# Minibinder mutants against a bacterial FlgD/Vpr Ig-like domain-containing protein

The target is a bacterial FlgD/Vpr Ig-like domain-containing protein.

Target sequence: MQQTTDGGYIITGWTNSFGNGNDDAWLIKVENPLVEIDESFIPNVFALHQNYPNPFNPFTTVRYDLPEDAMVNITIYNMIGRQVRTLISNHQSAGYKSVQWNATNDAGSPVSAGIYLYMIQTGEFRQTKKMVLLK

Starting binder: DDGEKAAEMLRFYARFRRGGLESAPRVLEEIRRFLREQGESEEQARNAALLFLVFVYEFRRALQ

Structure prediction before any mutation:
């Protein structure tokens, strides 16, 4: 029973199409290029998002958007402006990105509860936000 | 030490909360002066100022 539900293509030959973590790259490429091509996978603008959870203890995730390949630096500072952690310092491809912080400094030691600044810099784009660590 | 500097920073933040949005430029200048007097680098003072400004921005949004 093969019916073209719509769109003029059908997912067939998948024994386990969705449950498997997916992907199916070979099928997606052939069957539906319009759905997979576009801006859903590449952001339009650079962005730094609010961390989640916030407040946190001790794990939080920082999401950021790269519309093009870039050298990315993400750094965390305390209230007196001293750096406590470099989360990212490398070249990355365009996309929707994330990185976790576990409330440790560059030496691996836990930092104090309080207010922290996180900053992204990629070329000329720079943005900052704050986050609150609880203990 | 850093614990005492952090405590003083919290006092600047409290001063801002008491004075409201109109106090932000003055409190920012007090923060910059304090860190300069403590011998912190220009970069460190800039980072501390940025954090305070993010706090001011979020405080303003919470009032709306």
């Amino acid at each position: 029973m093969q019916q073209t539900t719509d769109g003029g293509y059908i997912i067939t030959g998948w024994t386990n199409s969705f449950g498997n973590g997916n992907d199916d790259a070979w099928l997606i490429k052939v069957e539906n290029p319009l759905v997979e091509i576009d801006e859903s996978f590449i952001p339009n603008v650079f962005a730094l998002h609010q961390n989640y959870p916030n407040p946190f203890n001790p794990f939080t995730t920082v999401r950021y958007d790269l519309p093009e390949d870039a050298m990315v630096n993400i750094t965390i500072y305390n209230m007196i402006g001293r750096q406590v952690r470099t989360l990212i310092s490398n070249h990355q491809s365009a996309g929707y990105k994330s990185v976790q912080w576990n409330a440790t400094n560059d030496a691996g030691s836990p930092v104090s509860a309080g207010i922290y600044l996180y900053m992204i810099q990629t070329g000329e784009f720079r943005q900052t936000k704050k986050m609150v660590l609880l203990k | 030490d850093d614990g005492e500097k952090a405590a003083e920073m919290l006092r600047f933040y409290a001063r801002f909360r008491r004075g409201g949005l109109e106090s932000a430029p003055r409190v920012l200048e007090e923060i910059r002066r304090f860190l300069r007097e403590q011998g912190e680098s220009e970069e460190q003072a800039r980072n501390a100022a940025l954090l305070f400004l993010v706090f001011v921005y979020e405080f303003r949004r919470a009032l709306q």

All structures and effects on binding described here are computed predictions rather than measurements.

## E40F + E43Q

Binder E40, in a loop, forms a salt bridge with target R82, while binder E43, on helix 3, has no stable contact with the target. According to the prediction, E40F + E43Q makes the binder far worse at holding the target, so the starting design remains the reference. The mutant cannot be placed reliably. Losing the acid that pairs with R82 is a plausible cause, but the two swaps are not separated.

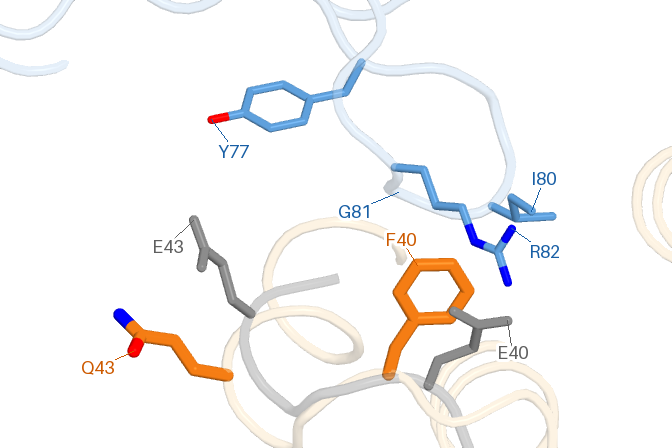
E40F + E43Q laid onto the reference pose, with old side chains gray, new ones orange and target Y77, I80, G81 and R82 blue. The close-ups each come from a single predicted structure, whose polar contacts are dashed; only those that persist from model to model count as bonds in the text.

## L10A

L10, on binder helix 1, rests against M79 in a target loop. The predicted effect of L10A on binding is strongly detrimental, and leucine stays. No dependable complex emerges. Alanine is probably too short to cover the methionine, and it may also leave a gap between the binder's helices.

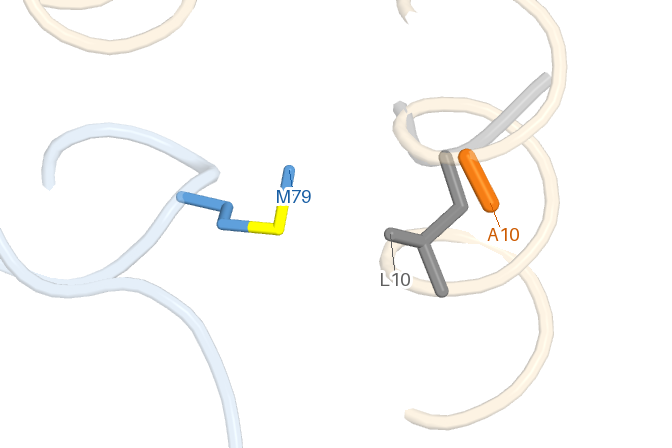
L10A laid onto the reference pose beside target M79.

## M9Y + L51Y

Binder M9, on helix 1, touches target M79. Binder L51, on helix 3, meets the same methionine along with target strand residues I115, Y116, L117 and K130. Predicted verdict on M9Y + L51Y: probably a far worse binder, not kept. The mutant has no well-defined bound position. Two bulky rings with polar tips may crowd the hydrophobic patch around M79, though this pair alone cannot show which matters.

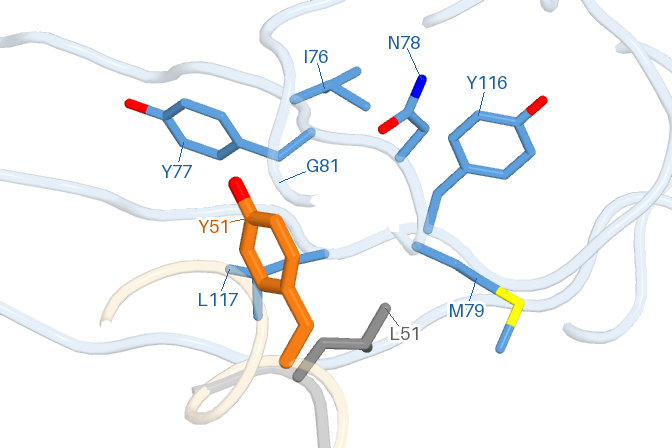
L51Y laid onto the reference pose near target Y77, M79, Y116 and L117.

## Q44S

Q44, on binder helix 3, lies against target loop residues G81 and R82. According to the prediction, Q44S makes the binder far better at holding the target, and this mutant becomes the reference. Serine keeps the contact with G81 and gives up the one with R82. Glycine has no side chain, so a small residue opposite it probably lets the helix sit comfortably against the loop backbone.

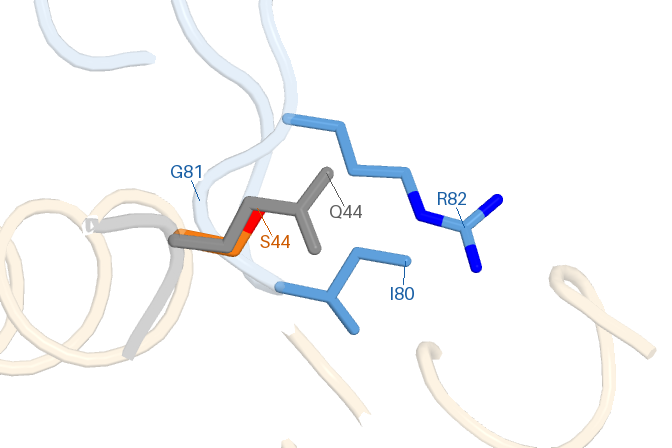
Q44S beside target I80, G81 and R82, with the old binder laid onto the new pose.

## Q64H

Q64 is the binder's last residue, in a loop with no lasting target contact. The computed effect of Q64H on binding is neutral, and the reference is unchanged. Histidine finds no regular partner either, which likely explains the indifference.

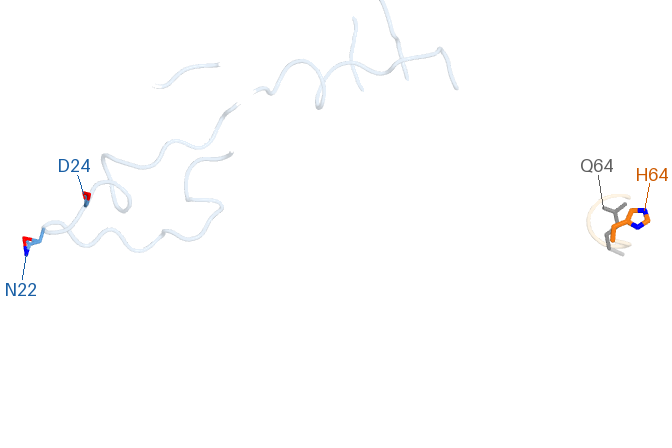
Q64H with target N22 and D24.

## L51F

Binder L51 reaches target M79, I115, Y116, L117 and K130. Predicted verdict on L51F: probably a worse binder, so leucine stays. The binder shifts, and phenylalanine touches target Y77, L117 and T128. Elsewhere, binder Y13 loses target I115, and binder V54 loses target K129 and K130. The flat ring is hydrophobic but apparently fits this site less well than branched leucine, dislodging other contacts as it settles.

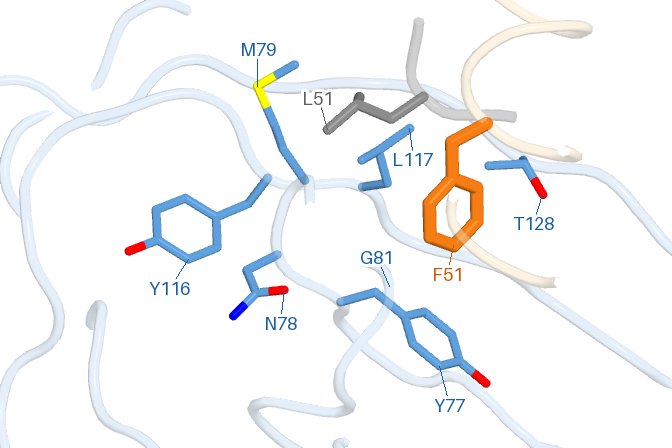
L51F among target Y77, M79, Y116, L117 and T128.

## L35K

L35, on binder helix 2, leans on target I80. According to the prediction, L35K makes the binder far worse at holding the target, and the swap is dropped. There is no trustworthy pose to inspect. Lysine would bring a charge up to a nonpolar side chain, where shedding water is costly, and it might also disturb the binder's own core.

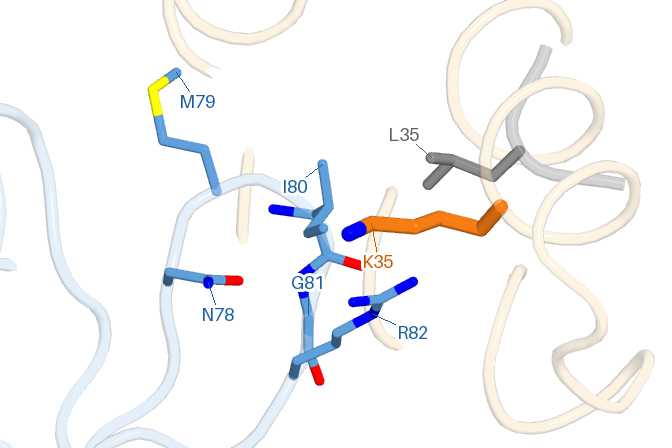
L35K laid onto the reference pose near target M79, I80 and R82.

## R60H

R60, late in binder helix 3, makes no consistent contact with the target. The modelled effect of R60H on binding is neutral, and arginine stays. Histidine is equally unengaged, suggesting that the interface needs neither arginine's length nor its charge here.

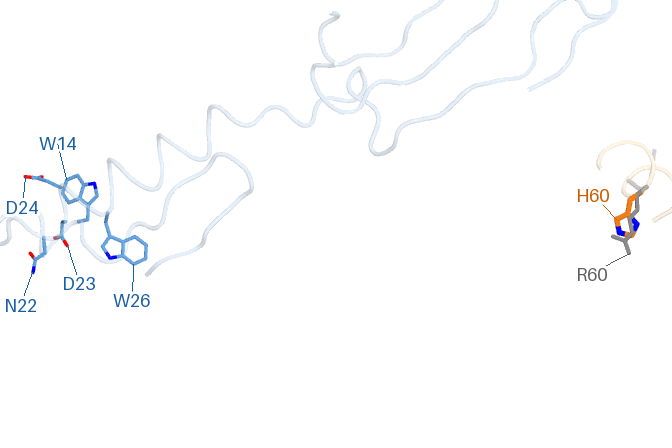
R60H with target W14, N22, D23, D24 and W26.

## L51Y

Tyrosine now enters alone at binder L51, which spans target M79 and the strand surface around L117. Predicted verdict on L51Y: probably a far worse binder, not kept. No reliable complex forms in the model, so this swap is damaging even without M9Y. Both aromatic residues tried here seem too bulky, and tyrosine may carry the added cost of burying a hydroxyl group.

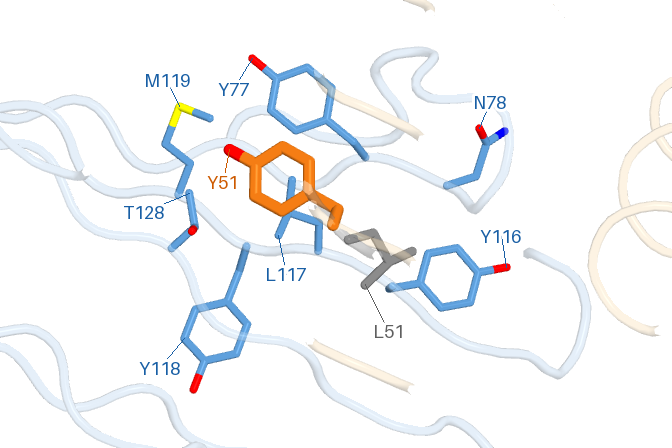
L51Y laid onto the reference pose near target Y77, Y116, L117, M119 and T128.

## S44A

Binder S44 sits against target G81. According to the prediction, S44A makes the binder no better or worse at holding the target, and the reference keeps serine. Alanine touches G81 as well. This suggests that serine's advantage over glutamine comes from its small size, with the hydroxyl contributing little.

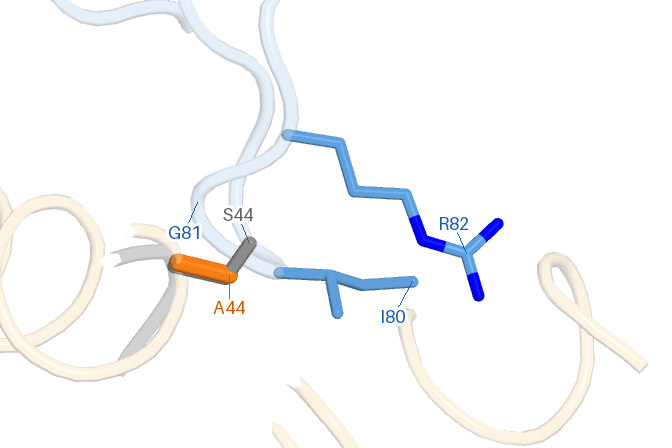
S44A beside target I80, G81 and R82.

## S44R

Binder S44, opposite target G81, is swapped for long, positively charged arginine. The predicted effect of S44R on binding is strongly detrimental, and serine stays. The binder's placement becomes uncertain. Arginine probably lacks room against the loop, and repulsion from nearby target R82 could add to the penalty.

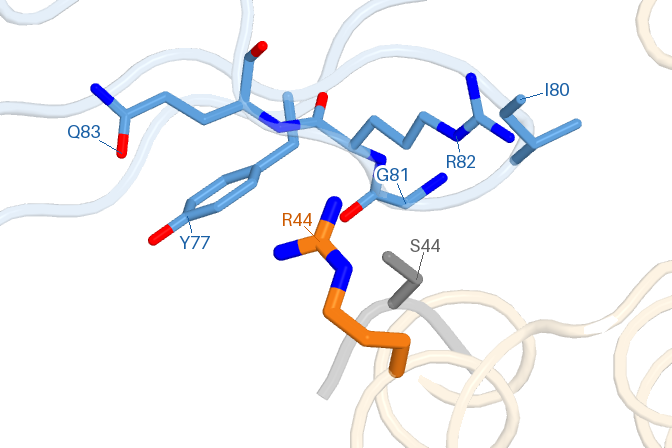
S44R laid onto the reference pose near target Y77, G81, R82 and Q83.

## E8Q + A45V

Neither binder E8, on helix 1, nor binder A45, on helix 3, is in regular contact with the target. Predicted verdict on E8Q + A45V: probably a better binder, and both swaps enter the reference. The new residues also lack stable target contacts, but binder E40 now rests on target I80. The benefit may be indirect, perhaps through altered charge or packing within the binder, and cannot be assigned to either swap.

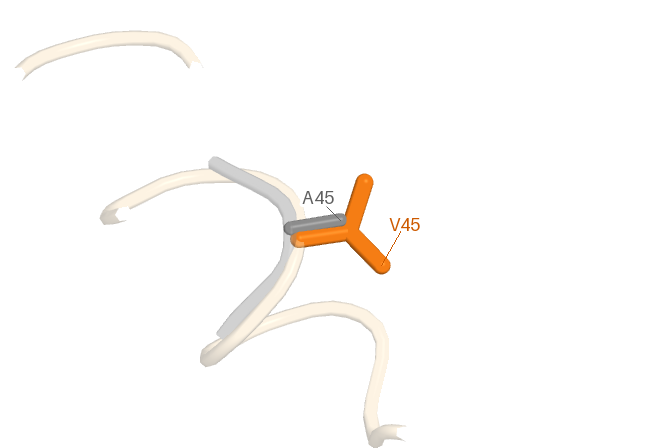
A45V, with no target residue close enough to be drawn.

## S44A on the E8Q + A45V background

Binder S44, now next to V45, still touches target G81. According to the prediction, S44A leaves the binder's hold on the target about the same, so serine is retained. Alanine preserves the G81 contact. The two small residues appear interchangeable in both backgrounds.

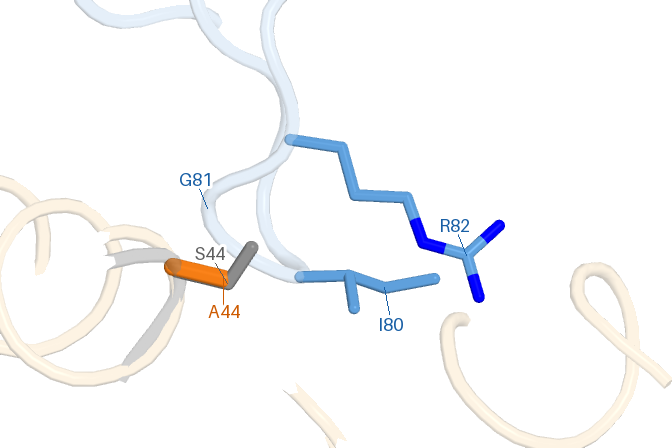
S44A with target I80, G81 and R82.

## S44K

Lysine replaces binder S44 at its contact with target G81. The computed effect of S44K on binding is strongly detrimental, and the reference stands. No convincing bound arrangement appears. Glutamine, arginine and lysine all fare much worse than serine, which points to length as their shared problem. The two basic residues may also repel target R82.

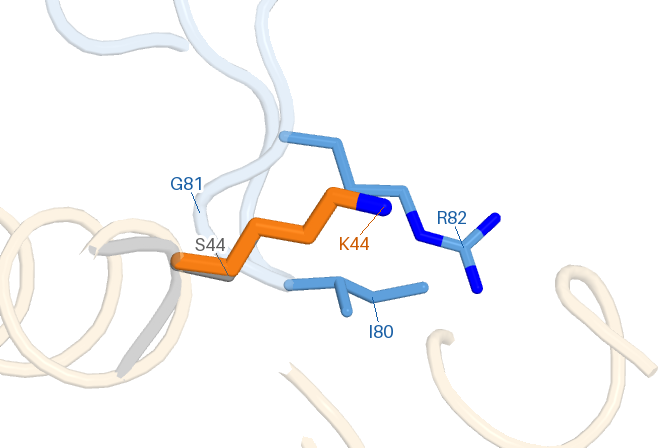
S44K laid onto the reference pose beside target I80, G81 and R82.

## F55I

In the reference, F55 on binder helix 3 touches target I115 and K130. Predicted verdict on F55I: probably a better binder, and it becomes the reference. Isoleucine keeps only K130. Binder A48 also loses its packing against target I80, and binder L51 loses target Y116. These losses do not explain the gain, although a smaller side chain might ease the helix's fit against the strands.

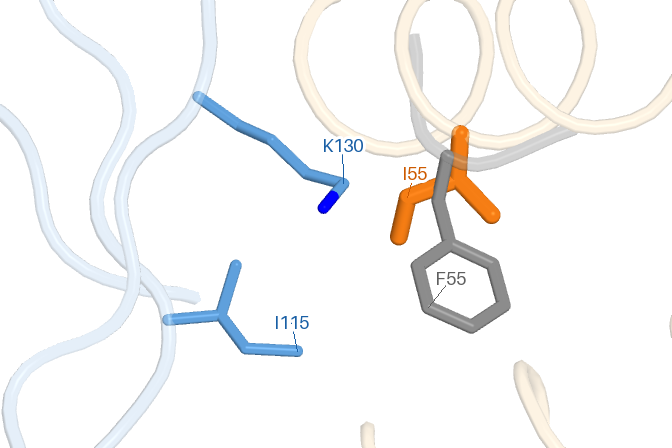
F55I beside target I115 and K130.

## V54Q

V54, on binder helix 3, lies across target strand residues T128, K129 and K130. According to the prediction, V54Q makes the binder no better or worse at holding the target, and valine stays. Glutamine keeps both lysines but loses T128. This fairly polar stretch of the target seems to accept either a polar or a nonpolar partner.

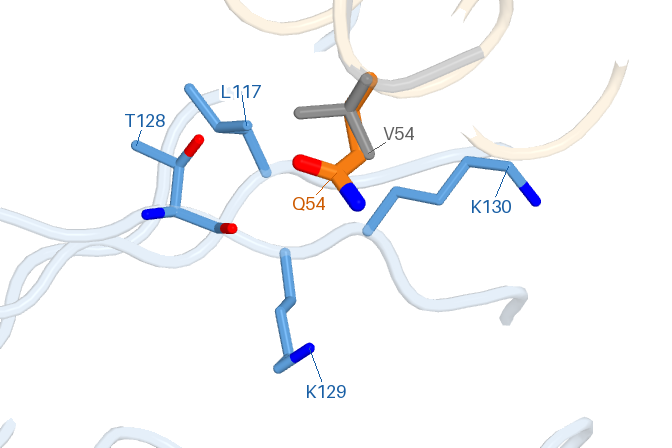
V54Q with target L117, T128, K129 and K130.

## E58V

E58, on binder helix 3, lies along target K130 and forms a salt bridge with it. The predicted effect of E58V on binding is detrimental, so glutamate is kept. Valine still touches K130 but cannot pair with its charge, and binder L51 loses its own contact with that lysine. The salt bridge probably helps both directly and by holding K130 in position.

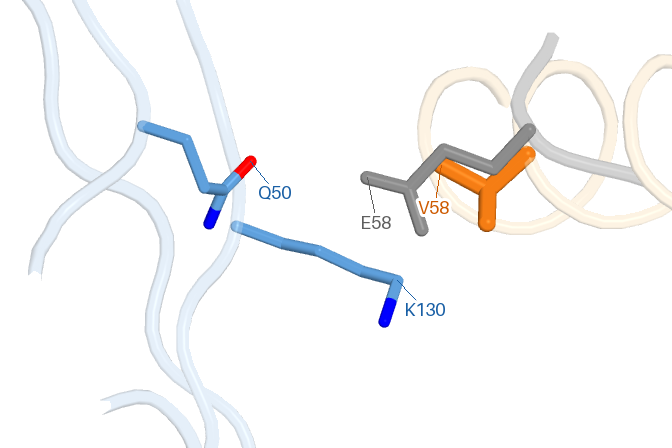
E58V with target Q50 and K130.

## E40F + A48M

Binder E40 rests on target I80 and pairs with target R82, while binder A48, on helix 3, only grazes target M79, I80 and G81. Predicted verdict on E40F + A48M: probably a far worse binder, and neither swap is kept. The mutant has no reliable placement. Phenylalanine cannot make the salt bridge, and methionine may overfill the space beside the target loop. Both mutants containing E40F fare badly, but each carries a second swap that could be responsible.

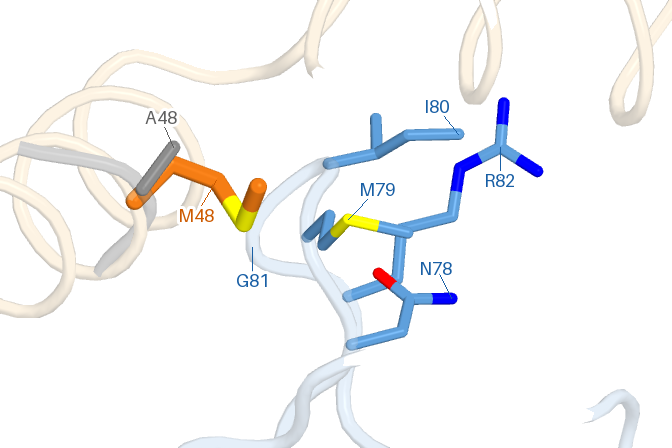
A48M laid onto the reference pose near target M79, I80, G81 and R82.

## Q44S + E8Q + A45V + F55I

The best design of the series carries these four swaps. It is predicted to bind far better than the start, and its interface is modelled with confidence.

Final binder: DDGEKAAQMLRFYARFRRGGLESAPRVLEEIRRFLREQGESEESVRNAALLFLVIVYEFRRALQ

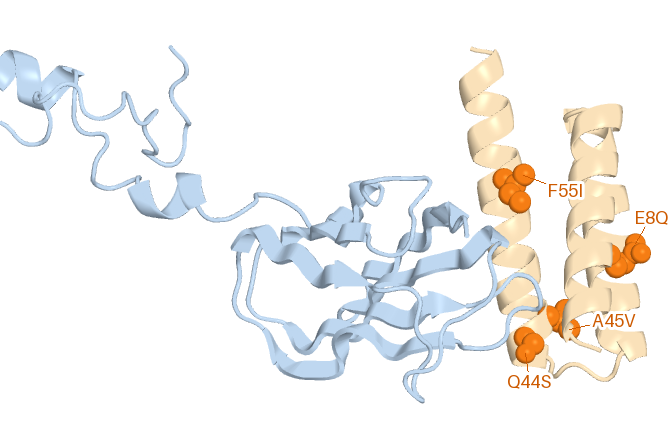
The whole final complex, with the target pale blue, the binder pale orange and the side chains that differ from the start as orange spheres.

## What this target wants from a binder

The predictions favor nonpolar cover for target M79 and I80. Binder M9, L10 and Y13 gather around the methionine, while L51 links it to the strand surface at I115, L117 and K130. Leucine is preferred over phenylalanine and especially tyrosine at binder position 51. Shortening binder L10 to alanine or replacing L35 with lysine is strongly disfavored.

Opposite target G81, whose backbone forms a hydrogen bond with binder N47, the predictions favor a small residue at position 44. Serine and alanine serve about equally, while glutamine, arginine and lysine are best avoided.

Acidic binder residues meet the target's positive charges: E58 pairs with K130, and D2 and E40 pair with R82. Only E58 is supported by a single swap, though the paired swaps make keeping E40 and a small A48 the cautious choice.

Near target K130, the predictions prefer isoleucine to phenylalanine at binder position 55 and accept valine or glutamine at 54. Away from direct contact, they favor Q8 and V45 as a pair and are indifferent to histidine at 60 or 64.